Designing a minibinder for a Rhizobium LmrA/YxaF-like protein

The binder covers a surface of helices and loops where hydrophobic side chains lie among polar and charged ones. This surface belongs to the target, a transcriptional regulator LmrA/YxaF-like C-terminal domain-containing protein from Rhizobium.

Target sequence: MTLRETVLEGGSDDRPWLEIYADKIRDIAQNLAHRKRCVGLHLAYGADDETPAAKEAVRIFFLSLRDHLTAILARGLPSEIAEELATDALVRIEGATLMTAVFDESDAMERAIQAAILDATTASR

Starting binder, with 63 residues in three helices: SLRERVVTLVGELFRDAKSMTPEEFEALIEKIRSLAASAEGEEKKELQEYVEDMVKMARILKQ

Structure prediction before any mutation:
């Protein structure tokens, strides 16, 4: 028996961290979808000659996103799993941002959001 | 360059957000906005759009 399975079978919504995670994922994704581009990459890759300052800013931006999502997930999941899921969520959202920009449609982003939430829900069981 | 200065301050916004008071956070945002506004032409438009996109994300993460 695992504690995760026991808690999940109870069916109660005693996981405010999962609701916080879902809300935050949507907030991040909506900010990206608003502009049909990854805001953190736009200036850094649109600038002539990639400078060390621009590369560092991009690194800091994505580290901040990952660390924020990891901190939320770590409230209910082991830290190593939380970091993996946060990384996967960013991969899904950035990929969906690209698809939105290329194909002018938002269905990929909604699927990416739902998949990220499902991954965290599944891991918590 | 002005671009590098803007980008560097935006990096500080994300790096230091958790340790800043709300007043310090807003003051840094206004400093970044002022710096971007000092640009001219297409660079100004590009920098101001970048800054506003990044400020929205920084606020999401600070909540």
């Amino acid at each position: 028996m695992t504690l995760r399975e026991t808690v999940l079978e109870g069916g109660s919504d005693d996981r405010p961290w999962l609701e916080i995670y879902a809300d935050k994922i949507r907030d991040i994704a909506q900010n990206l979808a608003h502009r049909k581009r990854c805001v953190g990459l736009h200036l850094a890759y649109g600038a002539d000659d990639e400078t060390p300052a621009a590369k560092e800013a991009v690194r800091i931006f994505f580290l901040s996103l990952r660390d924020h999502l990891t901190a939320i997930l770590a409230r209910g999941l082991p830290s190593e799993i939380a970091e993996e899921l946060a990384t996967d969520a960013l991969v899904r959202i950035e990929g969906a941002t690209l698809m939105t920009a290329v194909f002018d449609e938002s269905d990929a982003m909604e699927r990416a959001i739902q998949a990220a939430i499902l991954d965290a829900t599944t891991a918590s069981r | 360059s002005l671009r590098e200065r803007v980008v560097t301050l935006v990096g500080e916004l994300f790096r230091d957000a958790k340790s800043m008071t709300p007043e310090e956070f807003e003051a840094l945002i206004e400093k970044i906005r002022s710096l971007a506004a000092s640009a001219e032409g297409e660079e100004k438009k590009e920098l101001q759009e970048y800054v506003e996109d990044m400020v929205k994300m920084a606020r999401i993460l600070k909540q």

All structures and changes in binding are computed rather than measured. Each mutant is made from the best design so far and compared with it, and only predicted improvements are carried forward. Mutations always refer to the binder.

1. What would you expect from V7N+D53N? Expect much weaker binding. On helix 1, Asn7 settles against target Ala53 and Ala54, which valine only grazed. On helix 3, Asn53 loses aspartate's salt bridge to target Arg35. Binder Phe14, Tyr50 and Met54 also lose packing, so the cost may be spread across the interface.

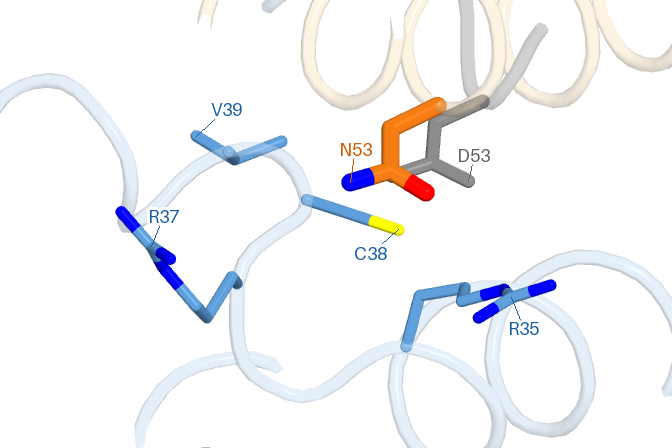
D53N near target Arg35, Cys38 and Val39, with the old side chain gray, the new one orange and target residues blue. These views use one predicted model apiece and draw its polar contacts as dashes; the text follows the consensus of the predictions, so the two can differ.

2. Is L61D affinity-enhancing, affinity-reducing or neutral? It is predicted to reduce affinity sharply. Leu61, late in helix 3, rests against target Ser64, Leu65 and His68. With aspartate there, the binder cannot be placed reliably, probably because burying a charge in this patch is costly.

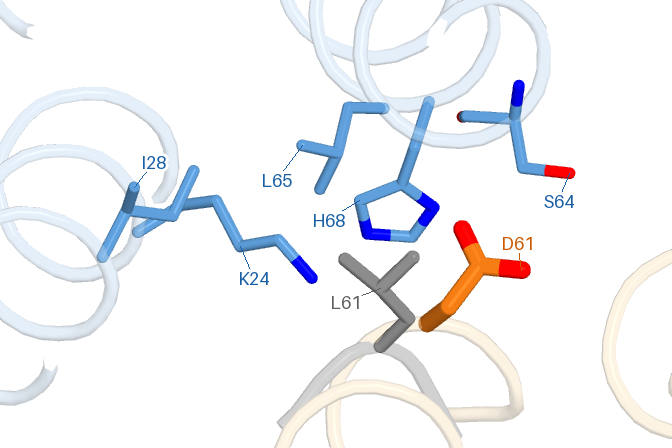
L61D beside target Ile28, Ser64, Leu65 and His68.

3. Does D53Q+L61F improve binding? No, predicted binding is far worse. Gln53 trades the salt bridge for hydrogen bonds to target Asn31 and the backbone of Arg37 and Val39. Phe61 keeps leucine's neighbors but loses its backbone hydrogen bond to target His68. The ring may fit poorly, though its effect is not isolated.

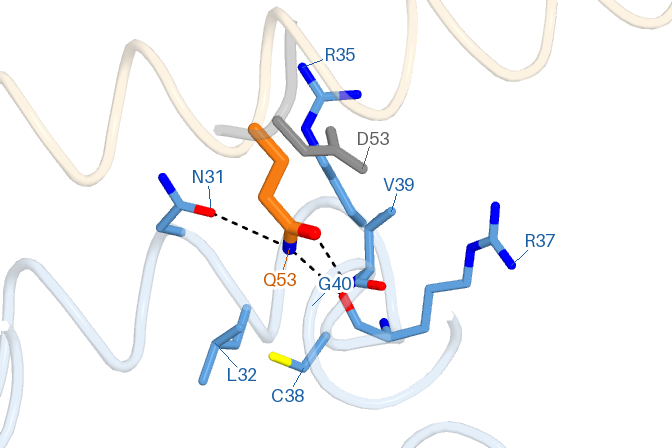
D53Q among target Asn31, Arg35, Arg37 and Val39.

4. True or false: V7K+E46D would cost some binding? True, a loss is predicted. Lys7 gains a salt bridge to target Asp48, but shortening Glu46 on helix 3 removes its contact with target Leu43, which binder Tyr50 also leaves. The new charge pair apparently cannot make up for that packing.

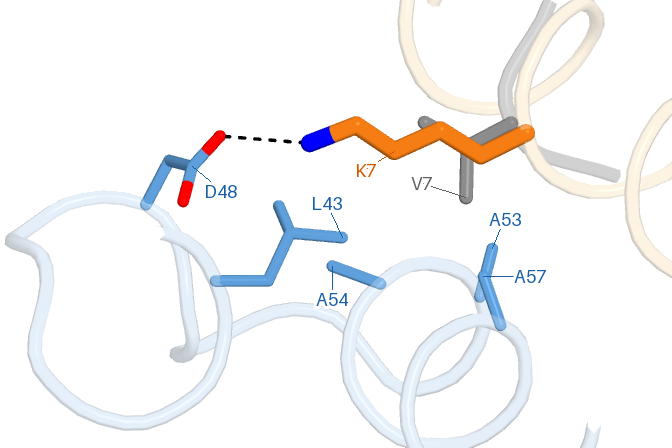
V7K near target Leu43, Asp48 and Ala54.

5. Does F14M+M57F leave binding unchanged? No, computed binding goes down. Met14 on helix 1 preserves the contacts with target Phe61 and Ser64. On helix 3, Phe57 loses methionine's reach to target Ile28 and Leu65, and binder Leu61 loses its hydrogen bond, suggesting that this helix sits less snugly.

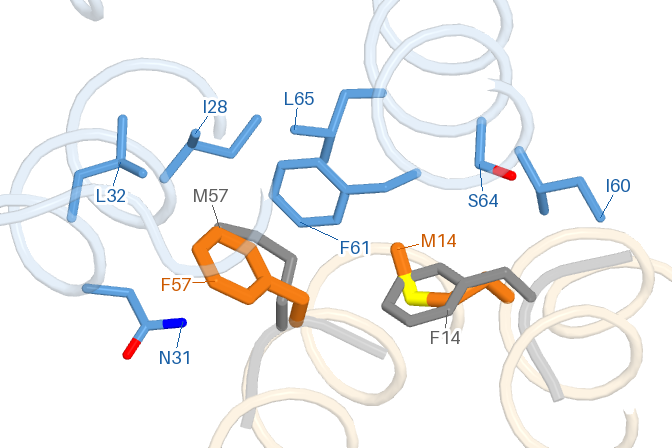
M57F and F14M with target Ile28, Leu32, Phe61 and Leu65.

6. Would E49D+Q63H compromise the binder's hold? Unlikely; the predicted hold stays about the same. Glu49 on helix 3 only brushes target Arg35 and Arg37, and aspartate makes no lasting contact. At the binder's tip, His63 skims target Lys24 and His68 as glutamine did. Neither position seems to have much to lose here.

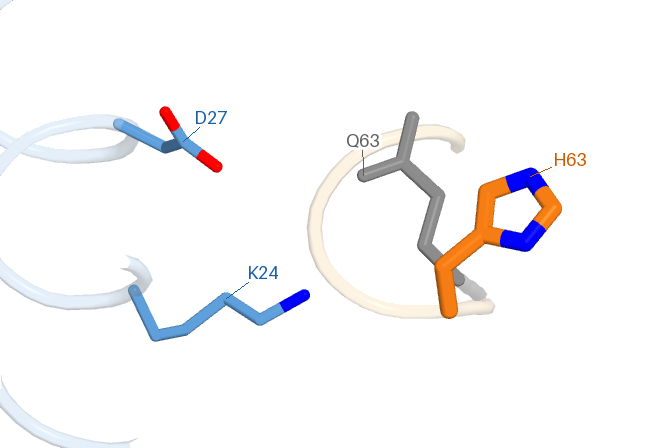
Q63H near target Lys24 and Asp27.

7. What should happen with Y50K+L61Y? Expect far weaker binding. The mutations replace helix 3 side chains that meet target Leu43 and the Leu65 patch, respectively, and no dependable bound arrangement emerges. Lysine may be repelled by nearby target arginines, while tyrosine may be too bulky for leucine's place.

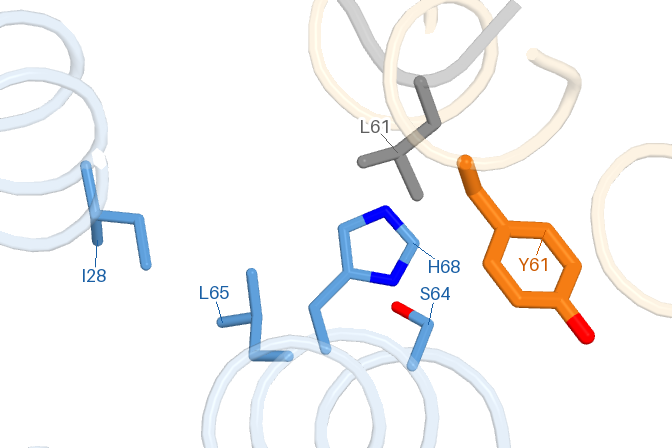
L61Y beside target Ile28, Ser64, Leu65 and His68.

8. How would you classify R15L+M54W? It is strongly affinity-reducing in the model. Arg15 on helix 1 normally lies against target Ile60, and Met54 on helix 3 against target Val39, Gly40 and Phe61. The mutant's placement is uncertain, so crowding by tryptophan is only a plausible explanation.

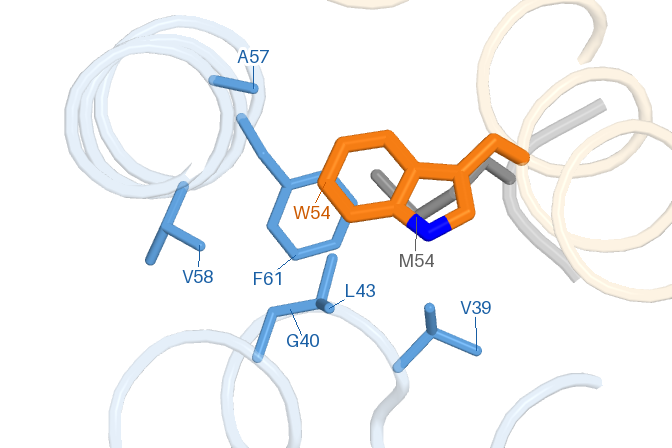
M54W among target Val39, Gly40, Leu43 and Phe61.

9. Does R3F+G11M improve binding? No, the prediction is roughly neutral. On helix 1, position 3 hardly reaches the target with either side chain. Met11 adds packing against target Glu56, Ala57 and Ile60, where glycine offered almost none, and the contacts do not explain why this brings no gain.

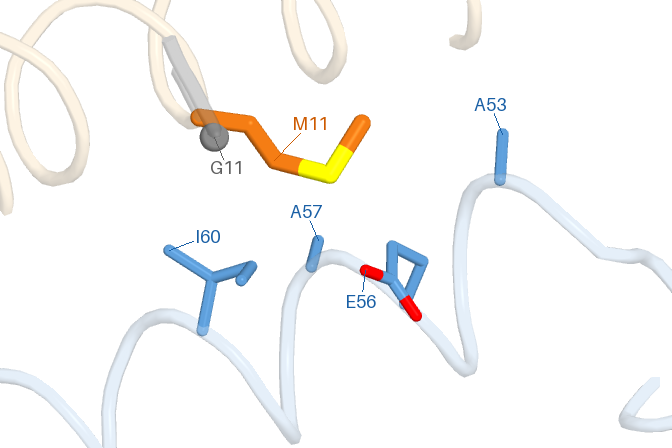
G11M facing target Glu56, Ala57 and Ile60.

10. True or false: D53W would weaken binding? False; predicted binding is retained. Trp53 gives up the salt bridge to target Arg35 but hydrogen-bonds to Asn31 and lies against Leu32, Gly40 and Leu41. These contacts may compensate, so the salt bridge appears replaceable.

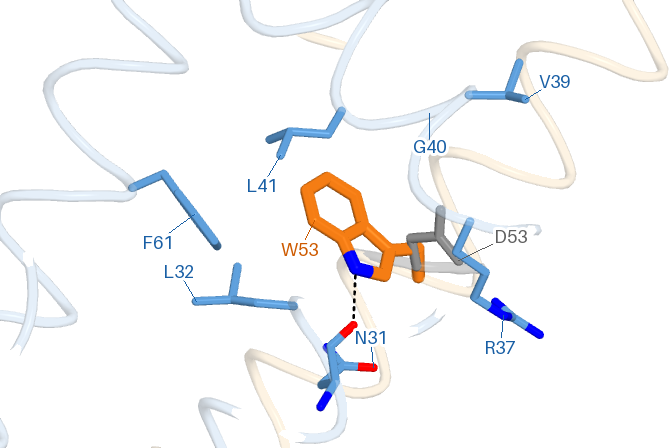
D53W among target Asn31, Leu32, Gly40 and Leu41.

11. Does M54Q+M57Y leave binding unchanged? Yes, roughly, as modelled. Gln54 holds only target Phe61, while Tyr57 keeps methionine's partners except target Leu65. New polar contacts elsewhere, including a salt bridge from binder Glu49 to target Arg37, may offset the lost packing.

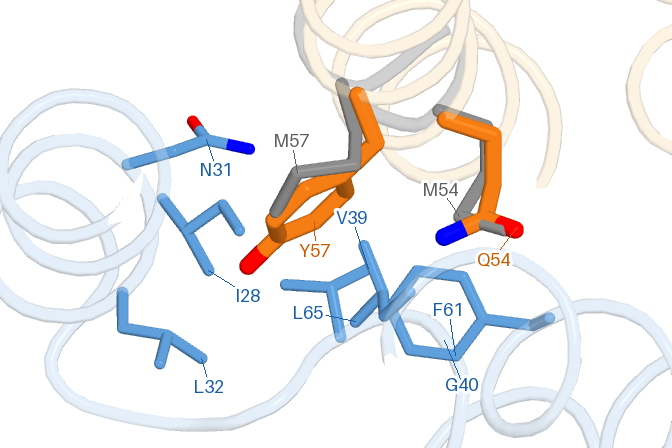
M57Y and M54Q with target Ile28, Leu32, Val39 and Phe61.

12. Would Y50D+K62F loosen the hold on the target? Unlikely; the hold is predicted to tighten, and both mutations are kept. Asp50 retains tyrosine's contact with target Leu43 and adds a salt bridge to Arg37 and a hydrogen bond to His42. Phe62, ending helix 3, merely grazes the target where lysine had no stable contact. The acid's match to its neighbors is a plausible cause, but neither mutation is tested alone.

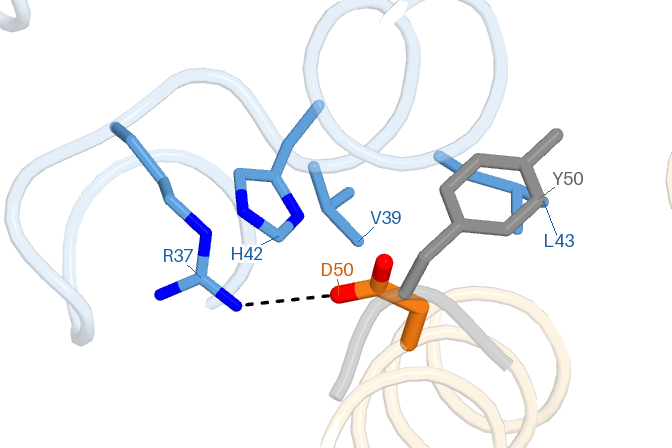
Y50D beside target Arg37, His42 and Leu43.

13. What would you expect from F25Y+E49K? Expect weaker binding. In the best design so far, Glu49 forms a salt bridge with target Arg35, and lysine puts like charges together instead. On helix 2, Tyr25 loses phenylalanine's contact with target Leu3. Either change could contribute.

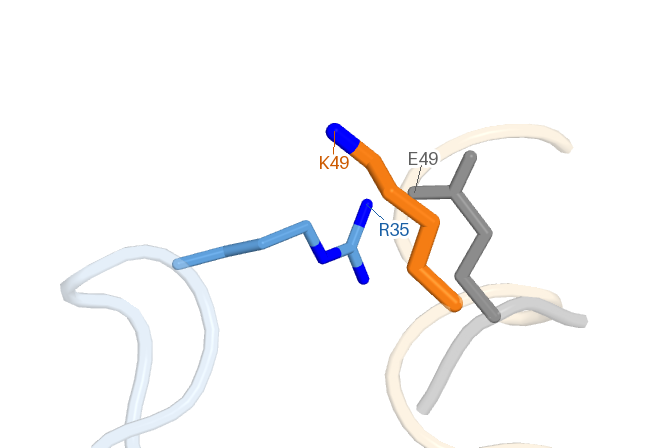
E49K next to target Arg35.

14. Is V10E+E46K affinity-enhancing, affinity-reducing or neutral? Affinity-reducing, by prediction. Glu10 on helix 1 loses valine's packing against target Leu43, and Lys46 loses glutamate's hydrogen bond to target His42. A charge probably suits the leucine poorly, and lysine seems a poor partner for the histidine.

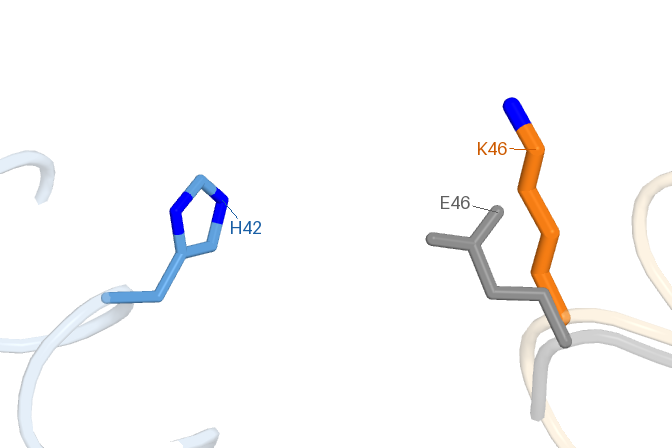
E46K next to target His42.

15. Does E46M+E49Y improve binding? No, it makes computed binding much worse. Tyr49 rests against target Arg35 and Arg37 but cannot form a salt bridge. Met46 lets go of target His42, and binder Asp50 loses its hydrogen bond there too. Packing seems a poor substitute for this polar network.

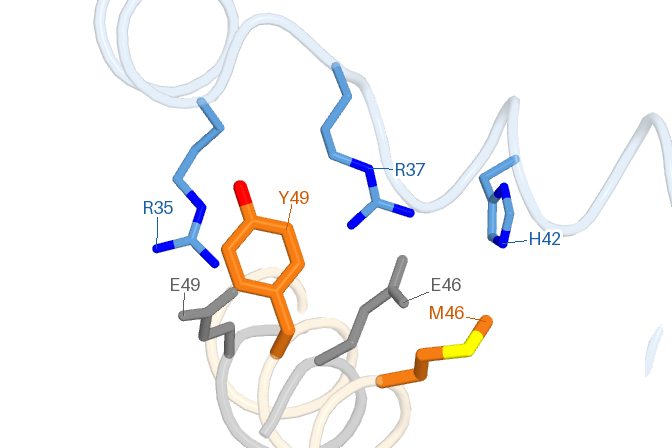
E49Y and E46M with target Arg35, Arg37 and His42.

16. True or false: G11A would cost some binding? False; predicted binding rises, and the mutation is kept. Glycine hardly reached target Ala57, whereas alanine's methyl group sits against it, and binder Val7 gains contact with target Ala44. Alanine may fill a small gap and steady helix 1. The larger methionine, paired with R3F, gave no such benefit.

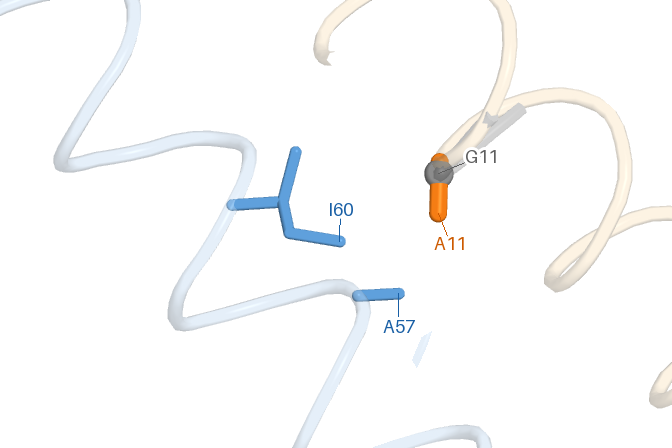
G11A facing target Ala57 and Ile60.

17. Does M20Q+I60Y leave binding unchanged? No, modelled binding falls steeply. In the loop after helix 1, Gln20 loses methionine's backbone pairing with target Leu3. On helix 3, Tyr60 hydrogen-bonds to target Asp27 but gives up isoleucine's backbone bond to Lys24 and contact with Asn31. The binder shifts and its Phe14 leaves target Ser64, suggesting a wider disruption.

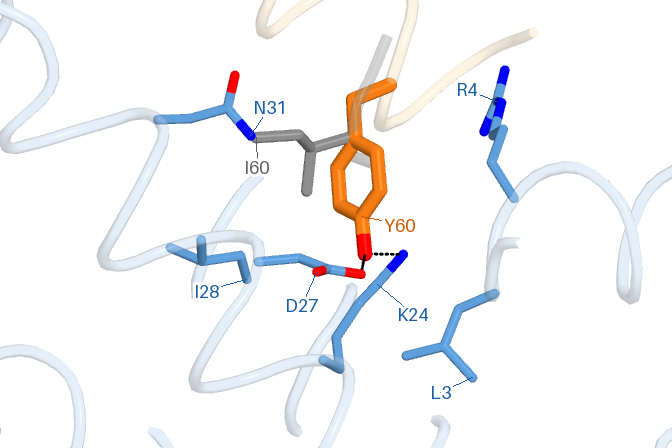
I60Y near target Lys24, Asp27 and Asn31.

18. Would T8I+K18R compromise the hold? Unlikely; a tighter hold is predicted, and both helix 1 mutations are kept. Ile8 nestles against target Ala53, which threonine only brushed. Arg18 loses lysine's backbone hydrogen bond to target Thr2 and makes only glancing contacts. Added hydrophobic packing may outweigh that loss, though the two effects are not separated.

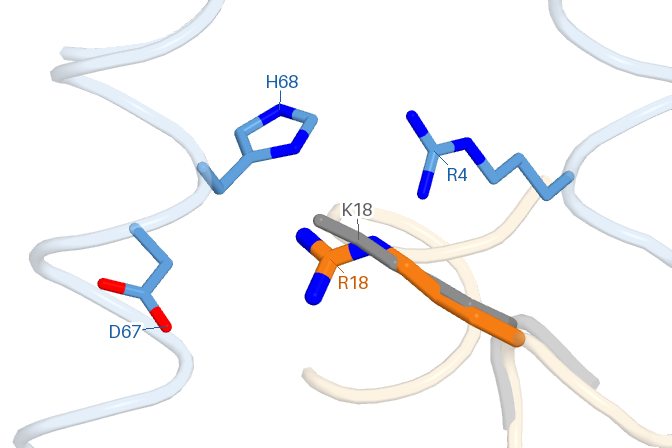
K18R near target Arg4, Asp67 and His68.

The best design overall carries T8I+G11A+K18R+Y50D+K62F. It is predicted to bind far better than the start, with a confidently modelled interface.

Final sequence: SLRERVVILVAELFRDARSMTPEEFEALIEKIRSLAASAEGEEKKELQEDVEDMVKMARILFQ

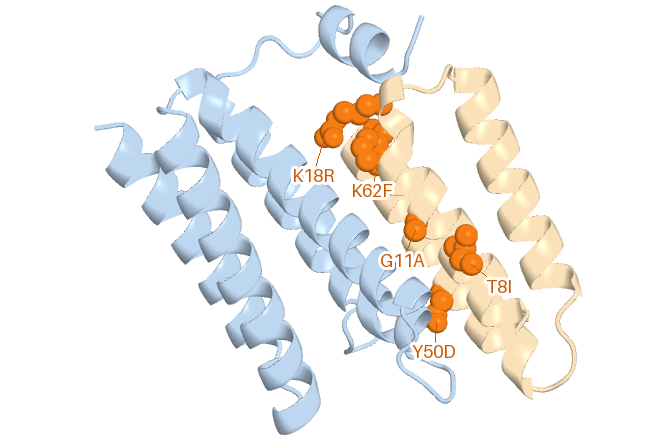
The final complex, with the target pale blue, the binder pale orange and side chains that differ from the start as orange spheres.

The predictions favor a binder whose helix 3 lays Met54, Met57, Ile60 and Leu61 over the target surface around Ile28, Leu32, Val39, Phe61 and Leu65, supported by binder Phe14. Leucine is the safest choice at binder position 61: aspartate fares badly alone, as do aromatic rings in paired mutants. Binder position 53 is more tolerant, accepting aspartate or tryptophan.

They also favor acidic side chains facing target Arg35, Arg37 and His42, supplied by binder Glu46, Glu49 and Asp50. Along helix 1, the nonpolar Val7, Ile8, Val10 and small Ala11 suit target Leu43, Ala53 and Ala57, while binder Met20 and Phe25 hold target Leu3. Avoid lysine in the acidic cluster, polar replacements for those valines, and large rings at binder positions 54 and 60, bearing in mind that these cautions come from paired mutations.